Mutating a minibinder against a Neisseriales repressor

The target is a repressor from Neisseriales, possibly a single domain of it: MRTDQPLSTEQSPPAVEPTDEGPCPCVDTLGNPVNLQDFVFIPRYNLKASAGHGRCANGEKPIFSMAFRRYWIDNFLRIDPHDLSVISVKGDSMEGVLNDRDVILINHADNAPKDGLYVLRIDGDLVVKRLQRKPGGKIGIISANEAYVPYDIDLNDLPNDFAIVGRVVWFGRQL

The starting binder is: MTLKELAEEVLAKKGIEDYELFEFEFDEDLEDEDERQLAVVLIPDDPDRFFNVEINKKNKEVSVIEFNPRLLQ

A model of the two together, with the target as the first chain:
């Protein structure tokens, strides 16, 4: 439950949206004007999300918008688009599930410690990990790549610079 | 190369012939914006599978991202 962070959902920067002004309007395959209301544009960031570089996450300018059909957002994901952002995966700790240069769609409103795949900030680094709730107020931090040893964090005694940034709710594969 | 040509090239390699392509135009006069071109490709027979196709007009880098729920399984 994210009861103490209502402001974090409104801190997501707005996506850059297309224009229908000028000589080259947005068009479909048949050359008809696109109804922009049928699409949602979500900010994509080219963040340095590695073990040593997570401090660069705040204040970064989005590099592109990614387009999603509004119907899909509203009926499949059912997440307020203002809570969503896209970042690139960097590194190999989630190999087997996510590859280097995949993109992930993050729901920032879902940042409580629960089972699932999450973006975390740990010691200034943004990382993607699987979380697993454990007895005694602990949460397991698990990489898909078995070369990385799992460890626990005590929810009653959090380390310095630990945060759950948001839940990974979808991914895109770079071709 | 155009967005349509890039999308068609990728889809042909994947054997996809029935699709809808939507191209979006962004304001190129924004002070801090890279010039960009973006299209989304929808697959009518598979509504959970779609592509974002991007070209950065300044450096000519291309990006094709496939969203497909079966890639997680």
């Amino acid at each position: 439950m994210r009861t103490d962070q209502p402001l974090s959902t409104e801190q997501s920067p707005p996506a850059v949206e297309p224009t229908d002004e000028g000589p080259c309007p947005c068009v479909d395959t048949l050359g008809n004007p696109v109804n922009l209301q049928d699409f949602v544009f979500i900010p994509r960031y080219n963040l340095k999300a590695s073990a040593g570089h997570g401090r660069c996450a705040n204040g970064e300018k989005p590099i592109f918008s990614m387009a999603f059909r509004r119907y899909w957002i509203d009926n499949f994901l059912r997440i307020d688009p203002h809570d969503l952002s896209v970042i690139s995966v960097k590194g190999d700790s989630m190999e087997g599930v996510l590859n280097d240069r995949d993109v992930i769609l993050i729901n920032h409103a879902d940042n409580a410690p629960k089972d699932g795949l999450y973006v975390l900030r740990i010691d200034g680094d943004l990382v993607v990990k699987r979380l697993q709730r454990k007895p005694g107020g602990k949460i397991g931090i698990i990489s898909a790549n078995e070369a990385y040893v799992p460890y626990d964090i005590d929810l009653n005694d959090l380390p310095n610079d630990f945060a759950i940034v948001g839940r990974v709710v979808w991914f895109g594969r770079q071709l | 190369m155009t967005l349509k040509e890039l999308a068609e090239e990728v889809l042909a390699k994947k054997g996809i012939e029935d699709y809808e392509l939507f191209e979006f135009e962004f304001d190129e006069d924004l002070e801090d914006e890279d010039e960009r071109q973006l299209a989304v490709v929808l697959i009518p027979d598979d509504p959970d599978r779609f592509f974002n196709v991007e070209i950065n007009k300044k450096n000519k880098e291309v990006s094709v991202i496939e969203f497909n729920p079966r890639l997680l399984q």

All structures and effects on binding here are computer predictions rather than measurements.

Would R to F at position 36, F to L at position 51 and N to D at position 56 change how the binder holds the target? On its strands, R36 hydrogen-bonds to the backbone of target I63 and touches F64, F51 meets target L175, and N56 has no steady partner. Yes, binding is predicted to weaken, so the starting binder remains the working design. F36 and L51 keep the nonpolar contacts and D56 stays unengaged, but phenylalanine cannot supply arginine's hydrogen bond. That may matter, though no mutation is isolated.

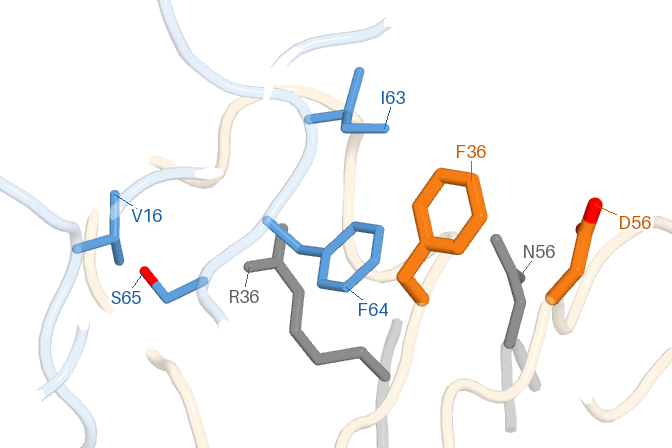
R to F at position 36 and N to D at position 56 near target I63 and F64, with old side chains gray, new ones orange and target residues blue. In every panel, a dashed line is a polar contact in that particular model; the text follows the consensus of the predictions, so the two can differ.

Were the binder to carry E to D at position 54, F to L at position 67 and L to Y at position 71, how would it fare? Strand residue E54 forms a salt bridge with target R44. In a loop, F67 lies against target M66, F68, V103 and W170 through G172, and L71 against F171 and R173. Likely worse than the working design. D54 and Y71 keep their partners, whereas L67 loses V103, F171 and G172, suggesting that leucine is too small for this hydrophobic patch.

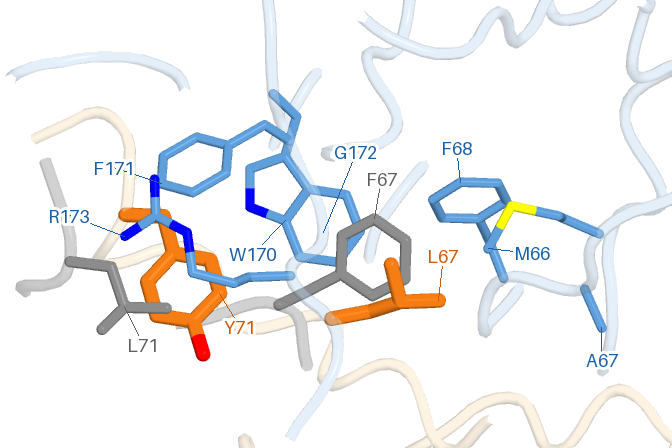
F to L at position 67 and L to Y at position 71 beside target M66, F68, W170 and F171.

What is the call on N to S at position 56 with F to Y at position 67: keep, cut or indifferent? Binder N56 has no lasting contact, while F67 occupies that hydrophobic patch. Cut; predicted binding is far worse. The mutant has no reliable placement on the target, so its contacts cannot be read. A hydroxyl among nonpolar groups could be costly, but S56 cannot be cleared of blame.

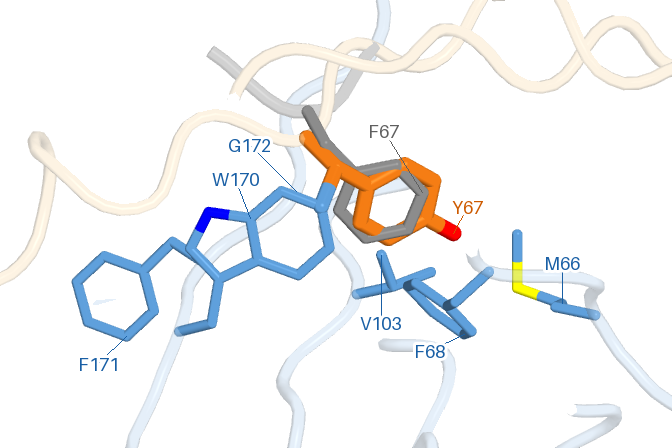
F to Y at position 67 with target M66, F68, V103 and W170.

If F to L at position 26 were made, would the binder be stronger or weaker? This loop residue rests on target V16, E17 and P18. Weaker, by prediction. L26 touches target F41 instead, and the binder's first strand loses backbone hydrogen bonds to target V27 and T29. The broad ring probably holds the target's loop in a way leucine cannot.

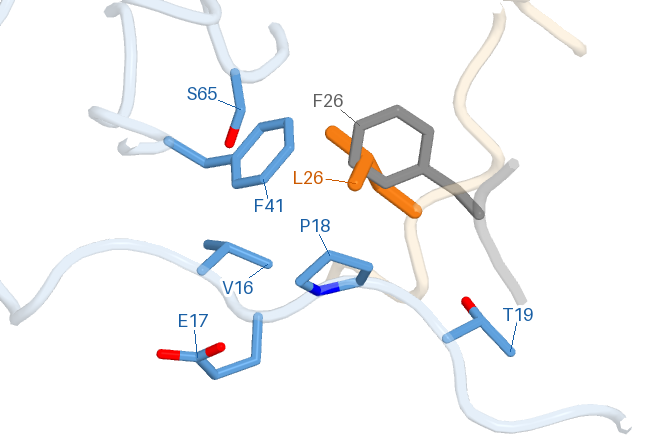
F to L at position 26 near target V16, E17, P18 and F41.

Would F to Y at position 50 make any difference? From the binder's third strand, F50 contacts target F68 and W72. No, predicted binding is essentially unchanged, and the mutation is not kept. The binder shifts, and Y50 gives up W72 while hydrogen-bonding to the backbone of target R69. Gain and loss may cancel.

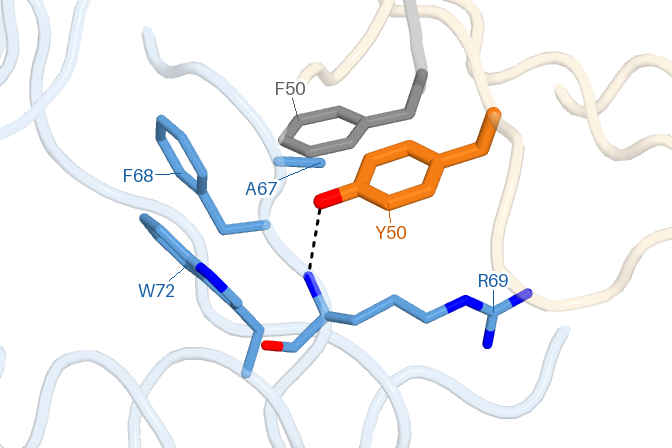
F to Y at position 50 beside target F68, R69 and W72.

How would the binder fare with I to T at position 65? On its fourth strand, I65 nestles against target M66, V103, G172, R173 and Q174. Likely far worse than the working design. T65 retains only M66 and G172. Threonine is branched like isoleucine but smaller and polar, so it probably underfills a site that favors hydrocarbon.

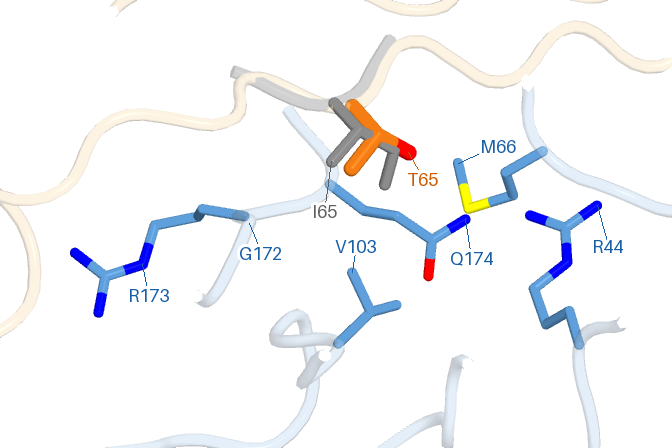
I to T at position 65 among target M66, V103 and G172.

Should S to E at position 63 be kept or cut, or does it not matter? Binder S63, on the same strand, hydrogen-bonds to target Q174. Keep; predicted binding improves, and this mutant becomes the working design. E63 still bonds to Q174 and also forms a salt bridge with target R44. Its extra reach and negative charge plausibly explain the gain.

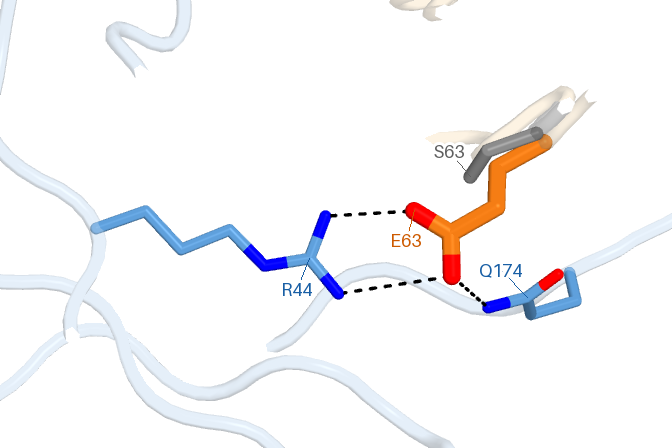
S to E at position 63 with target R44 and Q174.

Would K to H at position 14, D to P at position 27 and E to H at position 54 make a stronger or weaker binder? Helix residue K14 touches target L175, loop residue D27 grazes target T19, and E54 pairs with target R44. Much weaker, in the prediction. H14 keeps L175, P27 has no steady partner, and H54 lies against F64 and M66 without the salt bridge. Losing that charge pair is a likely cost, though proline may also distort the loop.

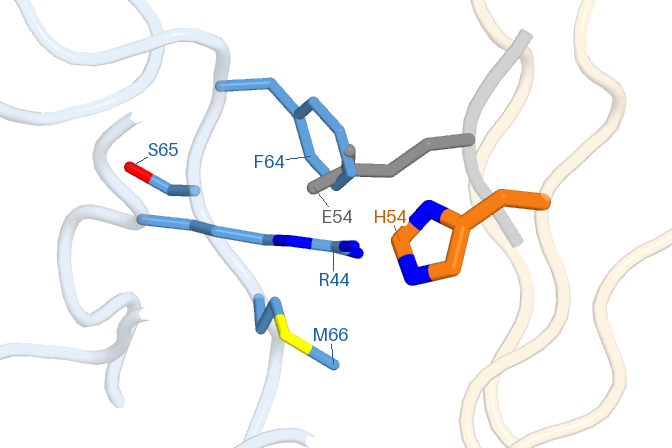
E to H at position 54 near target R44, F64 and M66.

Would F to Y at position 22 with P to M at position 69 alter binding? F22, on the binder's first strand, touches target D28 and V34, and loop residue P69 touches target F76 and W170. Yes, it is expected to weaken. Both keep their partners, with Y22 adding F39 and M69 adding W72, so the contacts do not explain the decline.

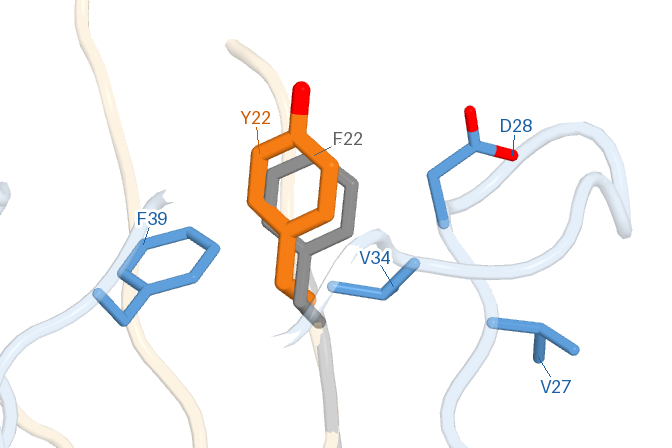
F to Y at position 22 beside target D28, V34 and F39.

How would I to T at position 65 fare now that the binder carries E63? Here I65 meets target M66, V103, G172 and R173. Likely far worse than the working design. T65 again holds only M66 and G172, and the nearby salt bridge apparently cannot make up for the lost nonpolar bulk.

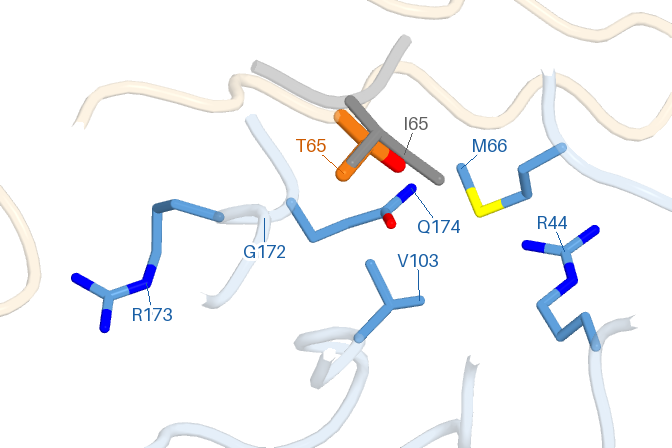
I to T at position 65 with target M66, V103, G172 and R173.

What is the call on F to L at position 26 in this working design? Binder F26 still covers target V16 through P18. Cut; modelled binding worsens. Leucine again trades that loop for target F41, and binder L30 loses target V16, supporting the idea that the ring secures this segment.

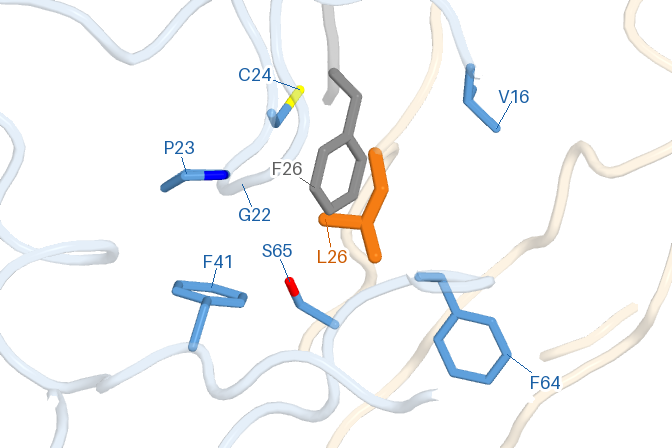
F to L at position 26 near target V16 and F41.

If L to I at position 21, E to K at position 25 and F to L at position 26 came together, would binding be stronger or weaker? Binder L21 brushes target V27 through T29, E25 touches target C24 and shares a backbone hydrogen bond with T19, and F26 covers V16 through P18. Much weaker, as computed. I21 gains a backbone bond to T29, but K25 loses the one to T19 and L26 again moves to F41. The drop exceeds that for L26 alone, perhaps because the target's loop loses another hold.

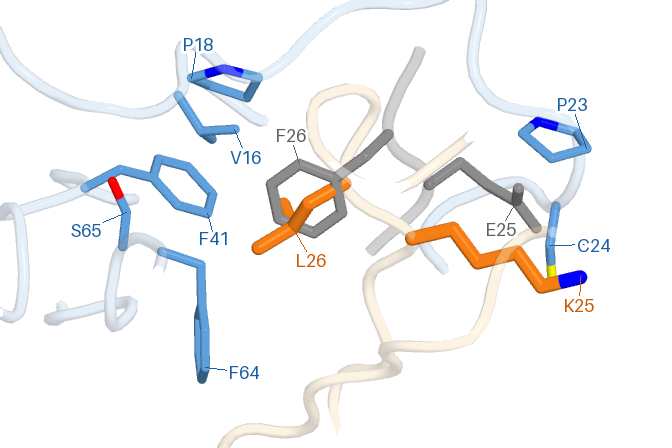
F to L at position 26 and E to K at position 25 near target V16, P18, C24 and F41.

Would E to S at position 33 with F to Y at position 50 change anything? Binder loop residue E33 has no regular partner, and F50 contacts target F68 and W72. Yes, binding is predicted to strengthen, and both mutations enter the working design. S33 stays unengaged, Y50 bonds to the backbone of target R69, and binder D48 gains a hydrogen bond to target Y71. These bonds may help, but Y50 alone was neutral in the starting binder, so the credit cannot be assigned.

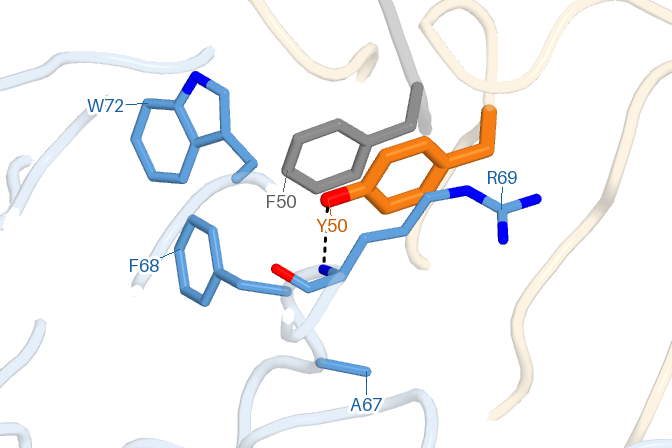
F to Y at position 50 with target F68, R69 and W72.

Were the binder to carry D to P at position 27, E to H at position 54 and I to T at position 65, how would it compare? D27 now touches target T19, E54 meets target R44 and F64, and I65 meets target M66, V103 and G172. Likely far worse, with no dependable bound arrangement to inspect. T65 was damaging alone, and removing the acid facing R44 may compound it.

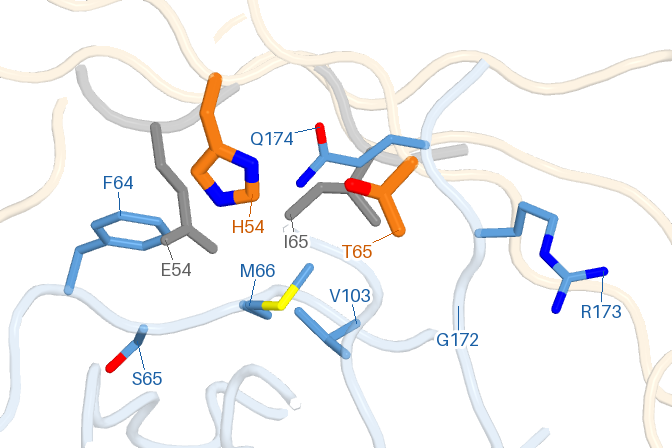
I to T at position 65 and E to H at position 54 near target F64, M66, V103 and G172.

Keep, cut or indifferent for L to F at position 30, Y to F at position 50 and N to S at position 68? Binder loop residue L30 skims target V16, Y50 bonds to the backbone of target R69, and loop residue N68 hydrogen-bonds with target W170 and F171. Cut; predicted binding falls. F30 settles against V16 and F64, but F50, now touching F68, loses its bond, and S68 only grazes its partners. The lost hydrogen bonds may outweigh the added nonpolar contact.

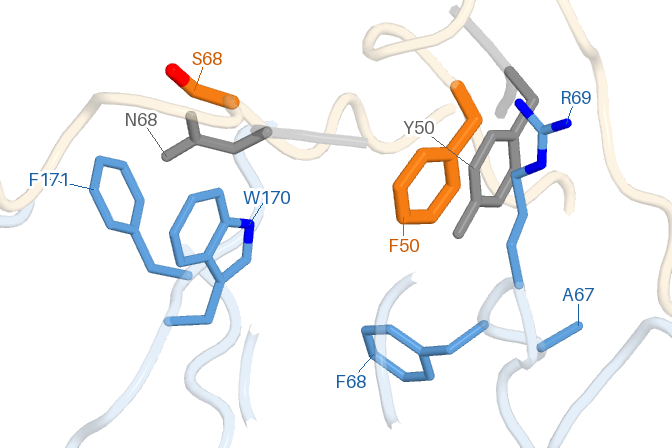
Y to F at position 50 and N to S at position 68 beside target R69, W170 and F171.

Would E to T at position 20, F to V at position 22 and I to M at position 55 give a stronger or weaker binder? On its strands, E20 has no steady contact, F22 lies against target P25, C26 and V34, and I55 just reaches target F64. Stronger, by prediction, and all three join the working design. T20 hydrogen-bonds to target D28 and touches L30, V22 meets V27, D28 and V34, and M55 has no lasting partner. Binder L21 regains backbone bonding with target T29. Smaller strand-favoring residues, with no acid near D28, may let the chains pair more closely, though no mutation is tested alone.

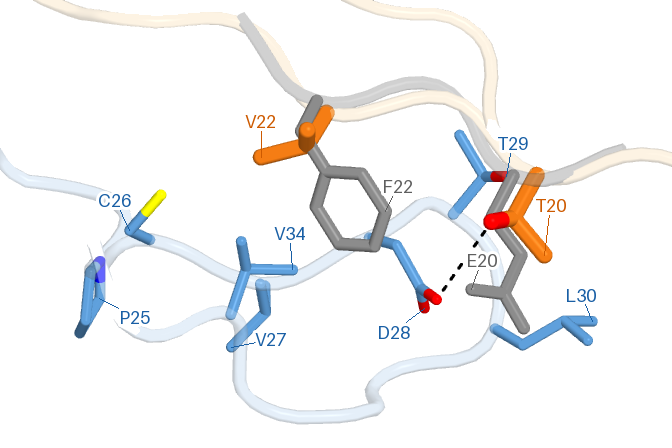
F to V at position 22 and E to T at position 20 along target V27, D28, T29 and V34.

Would I to R at position 65 shift binding? Binder I65 sits against target M66, V103 and G172. Yes, it is predicted to be far weaker, and the working design stands. R65 hydrogen-bonds to the backbone of target R101, but loses M66 and brings positive charge close to R44. As with threonine, a polar side chain seems ill suited here, and repulsion probably adds to the cost.

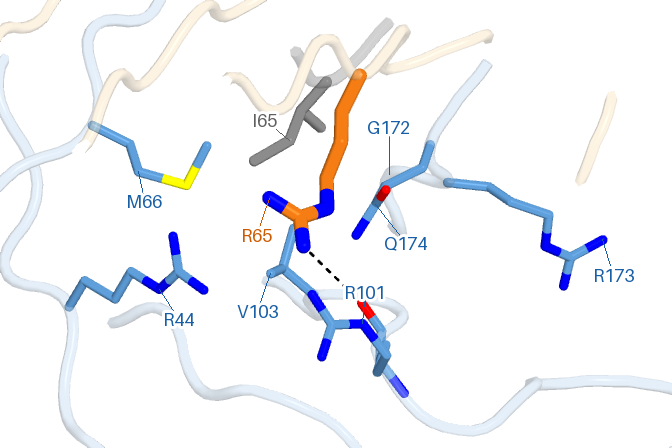
I to R at position 65 near target R44, M66, R101 and V103.

The best design, predicted to bind far better than the start and with a confidently modelled interface, carries T20, V22, S33, Y50, M55 and E63: MTLKELAEEVLAKKGIEDYTLVEFEFDEDLEDSDERQLAVVLIPDDPDRYFNVEMNKKNKEVEVIEFNPRLLQ

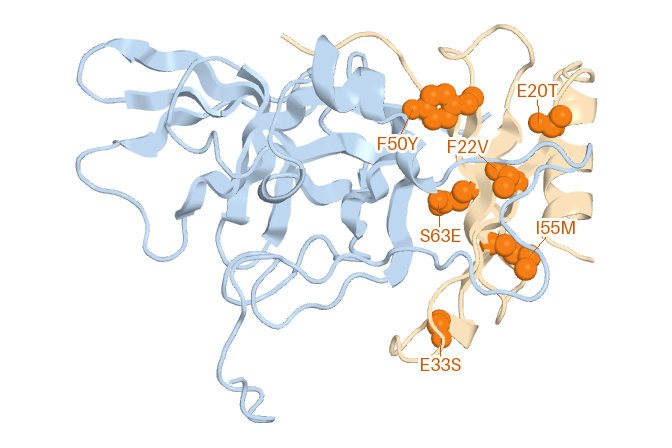
The whole final complex, with the target pale blue, the binder pale orange and side chains that differ from the start as orange spheres.

For this target, the predictions favor isoleucine at binder position 65, against target M66, V103 and G172, and phenylalanine at position 26, over the target's V16 to P18 loop. These preferences rest on single mutations, as does the benefit of glutamate at position 63, which reaches target R44 and Q174.

With less certainty, since the evidence comes from combined mutants, they favor an acid at binder position 54, also facing target R44, and phenylalanine at position 67, near target F68 and W170. The same goes for hydrogen bonding from binder Y50 and N68, and for threonine and valine at positions 20 and 22, where the first strand runs along target V27 to T29.

The predictions argue against polar or charged residues at position 65, leucine at position 26, and positive charge near target R44. New contacts alone are no guarantee, as several mutants gain them and are still predicted to bind more weakly.